Biochemist: The target is the KH-like domain of the GTPase Der from Bacillus thuringiensis: IRIQTNVLNDVIMDAVAMNPTPTHNGSRLKIFYATQVAVKPPTFVVFVNDPELLHFSYERFLKNRLRESFGFVGTPIHIIARARD

The starting binder is a nanobody: DVQLVESGGGLVQAGGSLRLSCAASGFILSDHATYWGRQAPGKGREWVSGITRRGGRTAYASSVKGRFTISRDNAKNTLYLQMNNLKPEDTALYYCAKLTYVNGEMYEYWGQGTQVTVSS

Here is the predicted structure of the unmutated complex.
């Protein structure tokens, strides 16, 4: 299943409002946008200020939001953090 | 001219209640995910409570669960935070924030805040 980019990013905004992005050493993770790059398995690229700030616990939180929103129950989800050029 | 204006703060005794308002102008509040945060003197900003665009889900920091309730009145374009059983540690500048897209990127806007002071 392929999710439209605007729908995906609405879900990401909701997720960030419900659980703030992490801060490490005074730097806060900023998520600029996300896009789906594959469907089998569902794979999403999240463009961020610093990929190292997207630590495992927040990644798991985002995966759970995606599962709830789009019905990916029992499906592995991949999230890839990339810096924006 | 996008604005978020917080009000309803003040001085209250421990155990008391306050209702904070965040009036939005220049945009439709229900089109955006929004949250309340607070900043106590000498501390960093702390997320308090959030609500999804459509209002279907709410979330709370553990420190306020069961005491605070976030809500939204779409007709008044206003976000609320009902704060009950207030404690001195709830003393902070409370602000509301929204998340939005500009040129395909997510940005965060926040208001100036309203002060809440809880005396023991």
């Amino acid at each position: 299943i392929r999710i439209q980019t605007n729908v995906l990013n609405d879900v990401i905004m909701d997720a960030v409002a419900m659980n703030p992005t992490p801060t490490h050493n005074g730097s806060r993770l900023k998520i600029f946008y996300a896009t789906q790059v594959a469907v089998k398995p569902p794979t999403f690229v999240v463009f961020v200020n610093d990929p190292e700030l997207l630590h495992f616990s927040y990644e798991r939180f985002l995966k759970n939001r995606l599962r709830e929103s789009f019905g990916f129950v029992g499906t592995p989800i991949h999230i890839i953090a990339r810096a924006r050029d | 001219d996008v604005q978020l204006v917080e009000s309803g703060g003040g001085l209250v005794q421990a155990g008391g209640s306050l209702r904070l308002s965040c009036a939005a102008s220049g945009f439709i509040l229900s089109d955006h995910a929004t949250y309340w945060g607070r900043q106590a003197p000498g501390k960093g900003r702390e997320w308090v409570s959030g609500i999804t665009r459509r209002g279907g889900r709410t979330a709370y920091a553990s420190s306020v669960k069961g005491r605070f309730t976030i809500s939204r009145d779409n007709a008044k374009n206003t976000l609320y935070l009902q704060m009950n059983n207030l404690k001195p540690e709830d003393t902070a500048l409370y602000y509301c924030a929204k998340l939005t897209y500009v040129n395909g990127e997510m940005y965060e806007y926040w208001g100036q805040g309203t002060q809440v002071t809880v005396s023991s």

Where do they meet?

Structural biologist: The structures and the effect of each replacement are inferred from computation, not measured. Numbering is sequential along each chain, with no antibody scheme.

The site centres on a target helix bearing hydrophobic Met13, Val16, Ala17 and Met18 alongside acidic Asp10 and Asp14. Nearby, a strand presents Phe32 and Tyr33. All three binder CDR loops and framework Trp47 meet the helix, and CDR3 also reaches the strand. Each candidate is compared with the best design so far, the parent.

Biochemist: I wonder how T52F+R57F+Y101F affects recognition of the target.

Structural biologist: Predicted recognition suffers badly, so the parent stays. In its CDR2, Thr52 rests against target Asp14 and Met18, while Arg57 touches Met18 and pairs with Glu68. In CDR3, Tyr101 hydrogen-bonds to target Asn9. Phenylalanine cannot supply those polar interactions and may crowd position 52, but the candidate has no reliable placement, so the cause is uncertain.

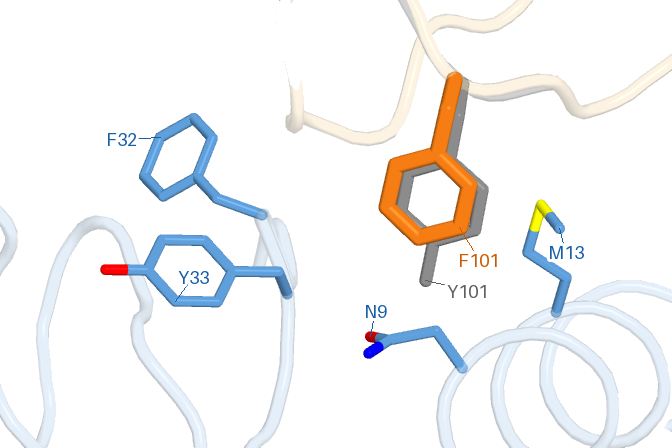
Y101F is shown with the old side chain in gray, the new one in orange, and target Asn9, Met13, Phe32 and Tyr33 in blue. In every panel, a dashed line is a polar contact in that particular model; the description keeps to bonds found in a majority of the models.

Biochemist: Would T34W+L99W be preferred over the parent?

Structural biologist: No, they are predicted to bind about equally, and the parent stays. CDR3 Leu99 covers target Met13, Val16 and Ala17; tryptophan keeps the first two. CDR1 position 34 only grazes Ala17 either way. Binder His32 and Tyr35 gain contacts while Arg53, Arg57 and Tyr101 lose some, so the changes may cancel.

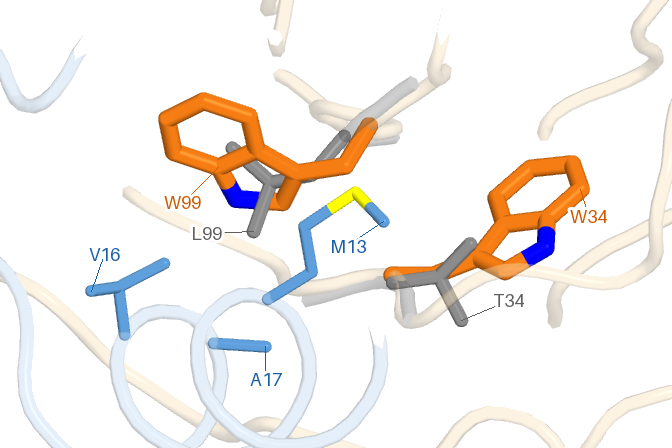
L99W and T34W are shown with target Met13, Val16 and Ala17.

Biochemist: Assume T58M+T100W is introduced. Is binding predicted to drop?

Structural biologist: No, it's predicted to rise slightly, making this the new parent. CDR2 position 58 loses a marginal contact with target Met18, and CDR3 position 100 still only brushes Met13. The benefit may be indirect: binder Met106 now reaches target Asn9 and Ile12, while binder Tyr101 trades its hydrogen bonds to Asn9 for contact with Asn6.

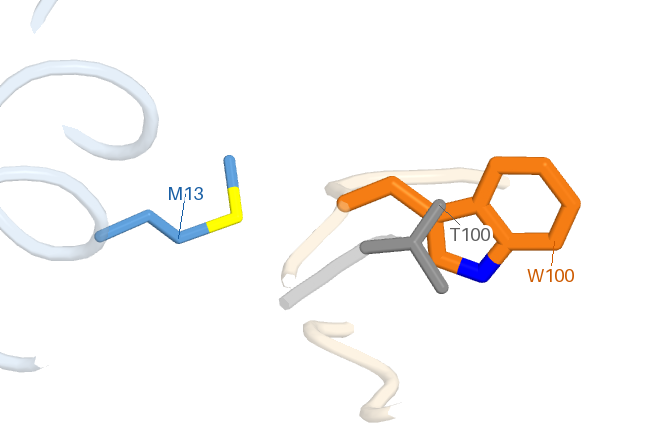
T100W is shown with target Met13.

Biochemist: I'm tempted to drop G50M+G104M from the panel. Would I miss a better binder?

Structural biologist: No, drop it; predicted binding declines sharply, with no dependable arrangement of the complex. CDR2 Gly50 skims target Ala17, and CDR3 Gly104 skims Phe32 and Tyr33. Either glycine might be needed for its small size or backbone freedom.

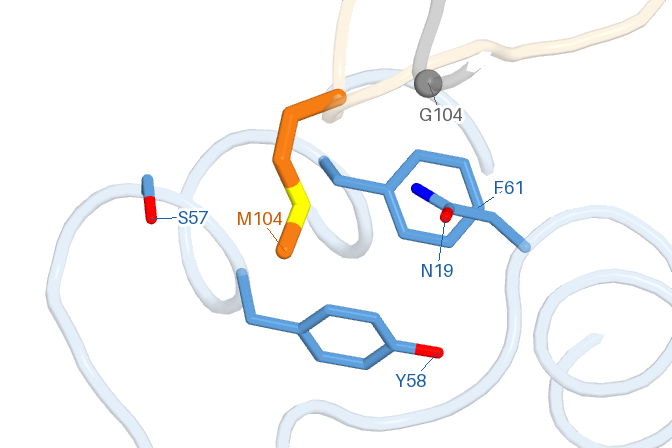
G104M is shown with the old binder overlaid on the new pose, beside target Asn19, Ser57, Tyr58 and Phe61.

Biochemist: What's W100T+E105Y likely to do to binding?

Structural biologist: Diminish it, the prediction says, so neither is kept. In CDR3, Glu105 forms a salt bridge with target Arg84. Tyrosine gives that up to lie against Phe32, Tyr33 and Arg84. Binder position 100 remains at the fringe of target Met13, but binder Tyr101 and Met106 lose their recently gained contacts with Asn6 and Asn9, respectively. Either replacement could be responsible.

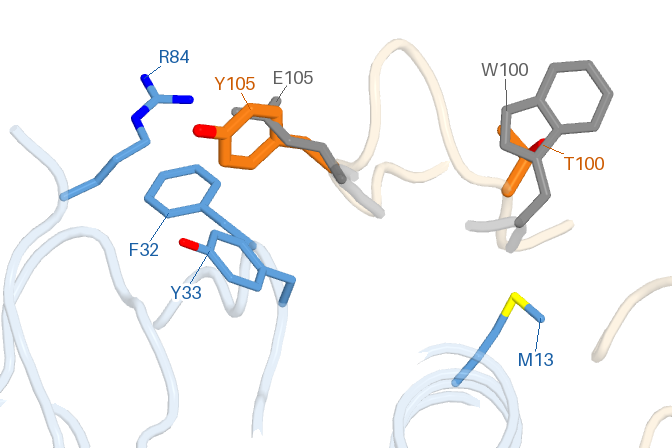
E105Y and W100T are shown with target Met13, Phe32, Tyr33 and Arg84.

Biochemist: Could you help me understand the effect of A33K+A59L on recognition?

Structural biologist: Modelled recognition suffers greatly, and the parent stands. CDR1 Ala33 sits against target Asp14, and CDR2 Ala59 against Met18. Lysine near an acid and leucine near methionine sound complementary, yet no convincing complex emerges. One or both positions may lack room for a longer side chain.

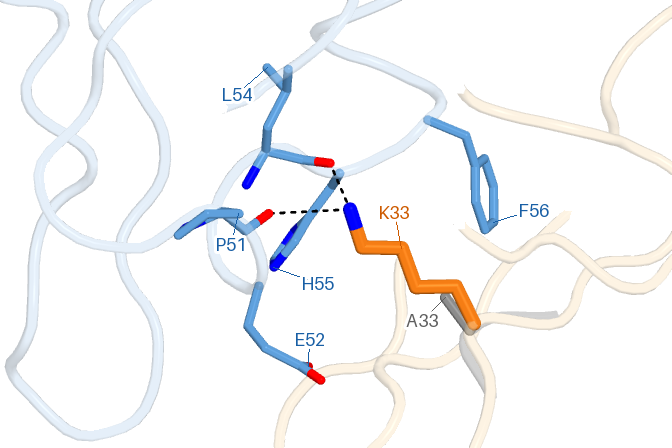
A33K is shown with the old binder overlaid on the new pose, beside target Pro51, Glu52, Leu54, His55 and Phe56.

Biochemist: Would A59F+L99I be preferred for engaging the target?

Structural biologist: No, the parent is expected to bind far better and stays. Phenylalanine adds a ring where binder Ala59 meets target Met18. Isoleucine moves the branch of binder Leu99 nearer the backbone, which could spoil its fit against target Met13, Val16 and Ala17. Without a trustworthy structure, both explanations are guesses.

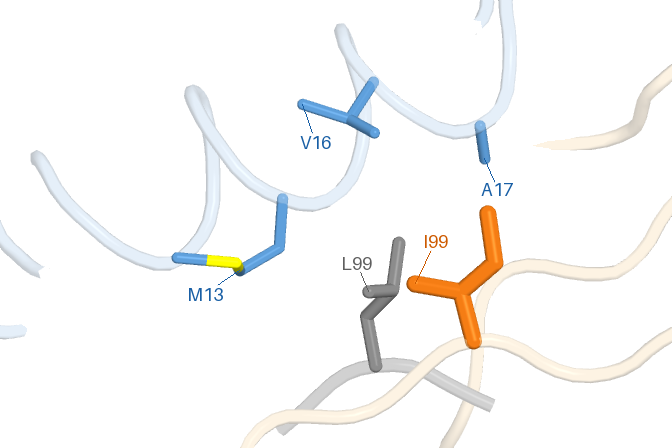
L99I is shown with target Met13, Val16 and Ala17.

Biochemist: Suppose A33R+L99M+E105D goes in. Is binding predicted to drop?

Structural biologist: Yes, steeply, so none carries forward. Arginine adds bulk beside target Asp14, methionine reshapes the binder's hydrophobic contact with the helix, and aspartate shortens its reach toward target Arg84. The candidate cannot be placed reliably, and those effects cannot be separated.

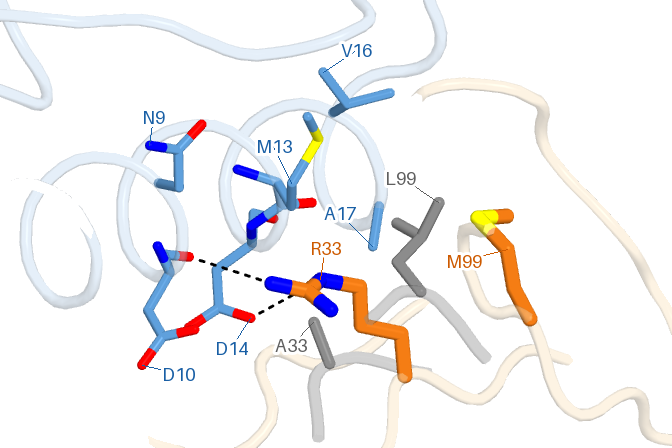
A33R and L99M are shown with target Asn9, Asp10, Met13, Asp14, Val16 and Ala17.

Biochemist: Would leaving out R53S+M106V mean missing a better binder?

Structural biologist: No, leave it out; computed binding declines. CDR2 Arg53 forms salt bridges with target Asp10 and Asp14, whereas serine only hydrogen-bonds to Asp14. In CDR3, Val106 keeps contact with target Met13 and Phe32, including the backbone hydrogen bond to Phe32, but loses methionine's reach to Asn9, Ile12 and Ile31. Either loss, or their combination, might matter.

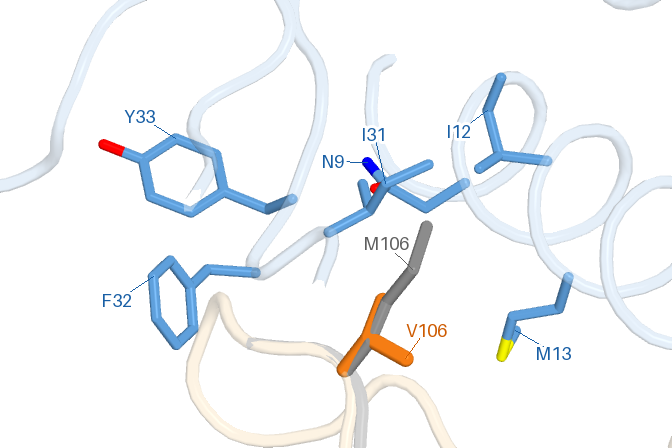
M106V is shown with target Asn9, Ile12, Met13, Ile31, Phe32 and Tyr33.

Biochemist: What's I51Y+M106V likely to do?

Structural biologist: Likely nothing much to predicted binding, so the parent remains. CDR2 position 51 hardly meets target Ala17 with either side chain. Binder Val106 sheds the same contacts as before, while binder Arg54 gains a salt bridge to target Asp10. Valine is tolerable here, which hints that R53S contributed to the previous decline, though compensation is possible.

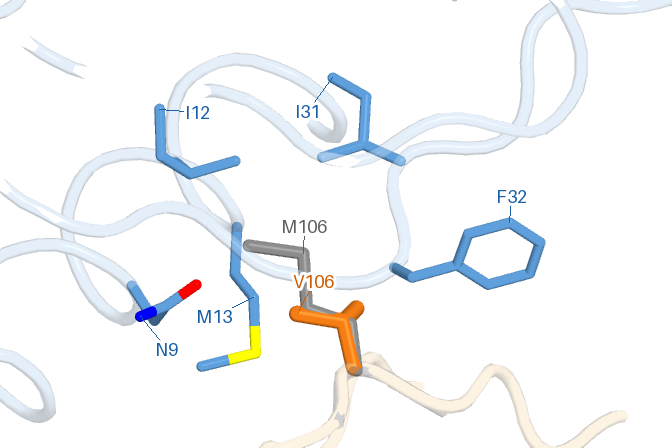
M106V is shown with target Asn9, Ile12, Met13, Ile31 and Phe32.

Biochemist: I wonder what R54I+M58T+M106I does for recognition.

Structural biologist: Predicted recognition improves, and this becomes the parent. CDR2 position 54, previously without a lasting contact, now hydrogen-bonds to target Asp14 through its backbone, so isoleucine may help by repositioning the loop. Binder position 58 returns to threonine and stays unengaged. Binder Ile106 holds target Ile12, Met13 and Phe32, preserving the backbone bond while releasing Asn9 and Ile31. No single replacement can take the credit.

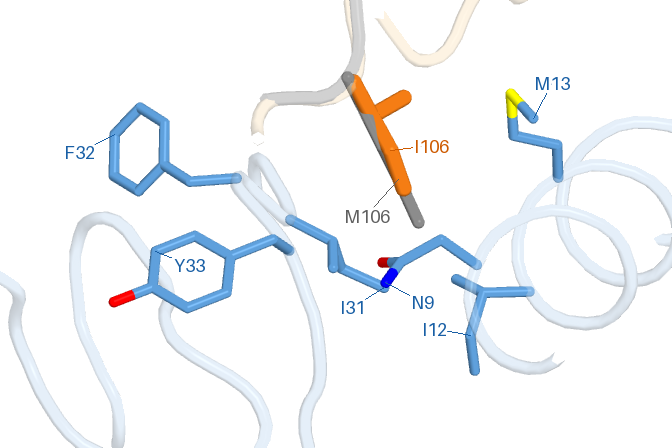
M106I is shown with target Asn9, Ile12, Met13, Ile31, Phe32 and Tyr33.

Biochemist: Would I54K+E105W be preferred over that parent?

Structural biologist: No, neither is predicted to bind better, so the parent is retained. Binder Lys54 loses the backbone bond to target Asp14, though binder Arg53 gains a salt bridge there. Trp105 in CDR3 exchanges the charge pairing with target Arg84 for packing against Phe32 and Arg84. These look like even trades.

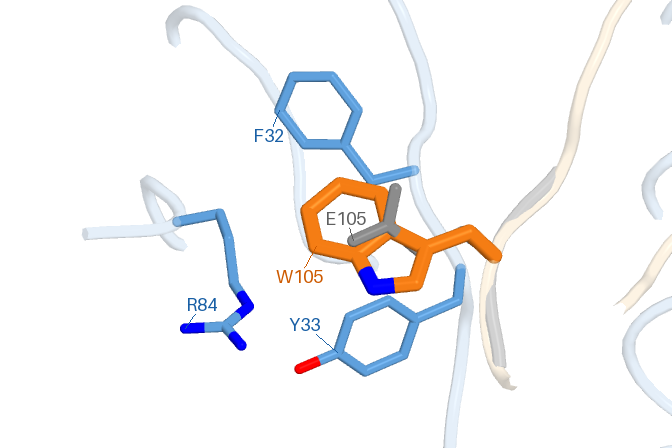
E105W is shown with target Phe32, Tyr33 and Arg84.

Biochemist: Assume A33H+I106W is introduced. Is binding predicted to fall?

Structural biologist: Yes, a long way, and the candidate is set aside. Binder Ala33 nestles against target Met13 and Asp14, and binder Ile106 fits between the target's helix and Phe32. Rings could overfill either space, although the modelled complex is too uncertain to show that.

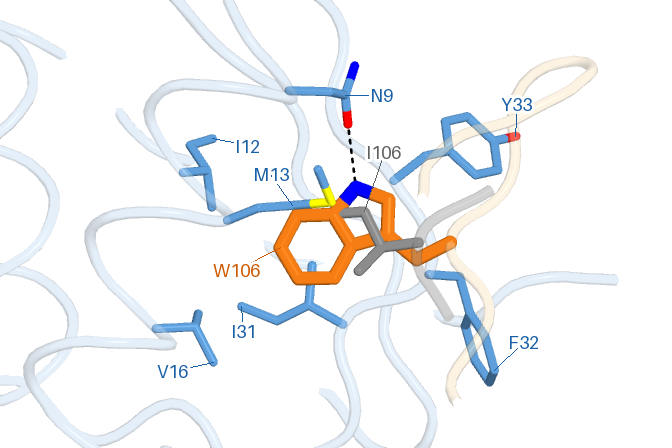
I106W is shown with target Asn9, Ile12, Met13, Val16, Ile31, Phe32 and Tyr33.

Biochemist: I'm tempted to skip W100E+Y101R. Would I lose a better binder?

Structural biologist: No, skip it; predicted binding weakens. Binder Arg101 keeps tyrosine's contacts with target Asn9 and Met13 and hydrogen-bonds to Asn6, while position 100 stays peripheral. Those contacts don't explain the decline. Charged side chains may suit the surroundings of Met13 poorly, and framework Arg45 now approaches the similarly charged target Arg28.

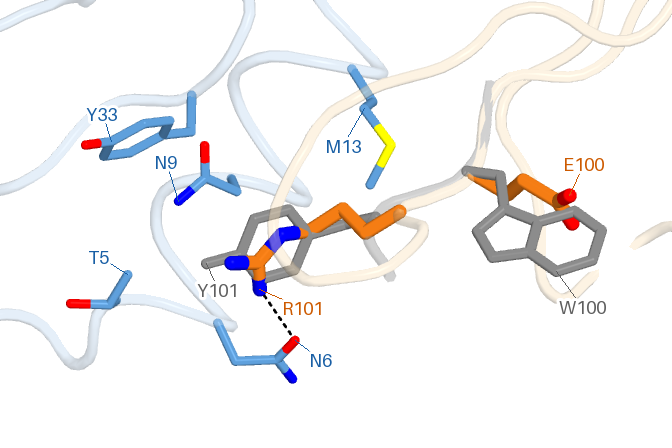
Y101R and W100E are shown with target Thr5, Asn6, Asn9, Met13 and Tyr33.

Biochemist: What's T52S+Y101M likely to do to binding?

Structural biologist: It's expected to enhance it slightly, and both carry forward. Binder Ser52 stays against target Asp14 but gives up Met18. Binder Met101 keeps target Asn9 and Met13 but releases Asn6. Elsewhere in the binder, Tyr35 gains packing with target Ala17 and Glu105 with Arg84, while Ile54 loses its backbone bond. Slimmer side chains may let their neighbours settle closer.

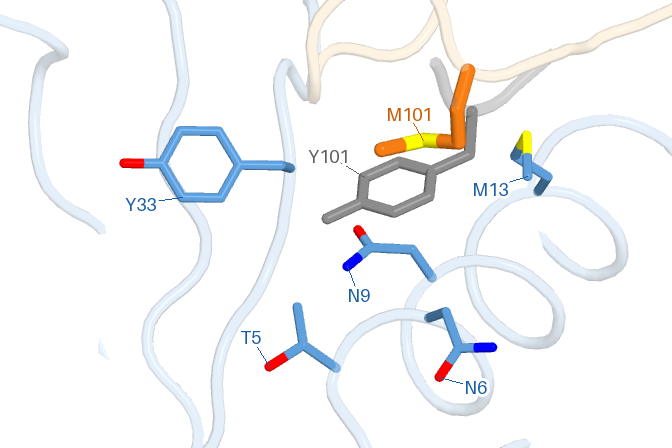
Y101M is shown with target Thr5, Asn6, Asn9, Met13 and Tyr33.

Biochemist: How does R53Y+L99I+I106Y affect recognition?

Structural biologist: It suffers severely in the prediction, so the parent holds. Binder Tyr53 cannot form a salt bridge with target Asp10, Ile99 changes the shape facing the helix, and Tyr106 adds bulk beside target Met13 and Phe32. No credible binding geometry emerges. Both L99I and a ring at 106 appear in earlier steep declines, making them suspects, though neither is isolated.

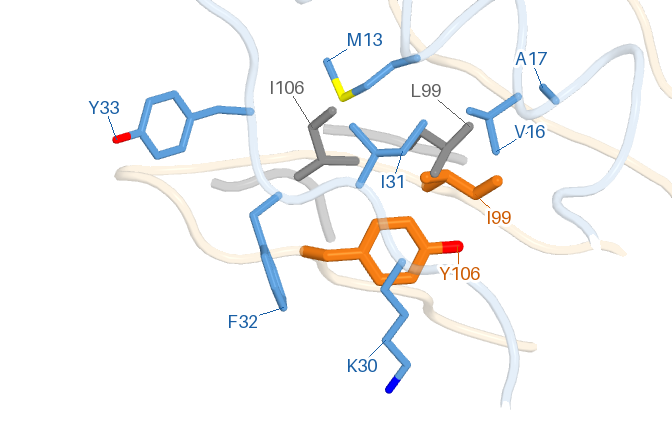
I106Y and L99I are shown with target Met13, Val16, Ala17, Lys30, Ile31, Phe32 and Tyr33.

Biochemist: Would R53A+R57A be preferred over the parent?

Structural biologist: No, predicted binding is about level, and the parent stays. The binder loses its salt bridges to target Asp10 and Glu68, and most of position 57's contact with Met18. However, binder Ala53 keeps the backbone bond to target Asp14, and binder Ser52 gains a hydrogen bond there. Removing Arg57 may also relieve repulsion from target Arg65. The two salt bridges appear dispensable in this setting.

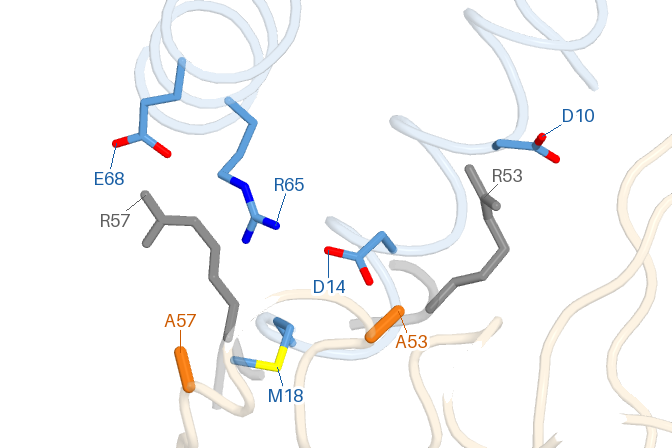
R53A and R57A are shown with target Asp10, Asp14, Met18, Arg65 and Glu68.

Biochemist: Which design comes out best overall?

Structural biologist: The one carrying T52S+R54I+T100W+Y101M+M106I. It is predicted to bind far better than the starting nanobody, with moderate confidence in its interface. Its sequence is: DVQLVESGGGLVQAGGSLRLSCAASGFILSDHATYWGRQAPGKGREWVSGISRIGGRTAYASSVKGRFTISRDNAKNTLYLQMNNLKPEDTALYYCAKLWMVNGEIYEYWGQGTQVTVSS

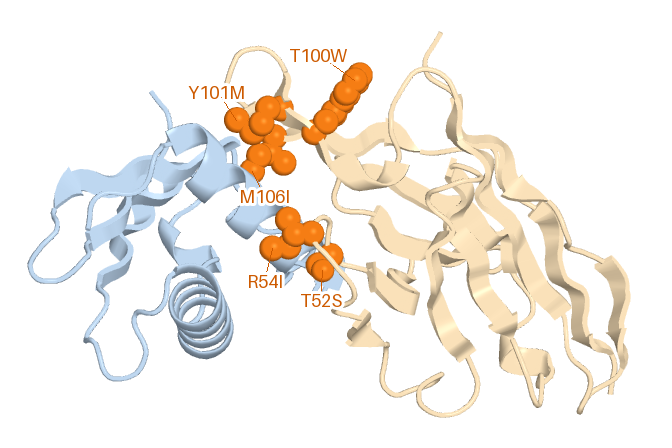
The whole final complex is shown with the target in pale blue, the binder in pale orange, and side chains that differ from the start as orange spheres.

Biochemist: So what does this target want from a binder?

Structural biologist: The predictions favor closely fitted hydrophobic cover for its helix. Binder Leu99, Met101 and Ile106 gather around target Met13, while binder Tyr35, Trp47 and Ala59 cover Ala17 and Met18. Hydrogen bonds involving the backbone persist too, from binder positions 47, 53 and 106 to target Ala17, Asp14 and Phe32, respectively.

The favored design has a small polar residue at binder position 52, plus Ile54 and Trp100, whose contributions may be indirect. The salt bridges from binder positions 53, 57 and 105 look negotiable when other contacts compensate.

Every candidate combines replacements, so rules for single positions are tentative. Still, the predictions favor keeping the binder's alanines at 33 and 59 and glycines at 50 and 104, and avoiding isoleucine at 99, charges at 100 and 101 together, and aromatic bulk at 106.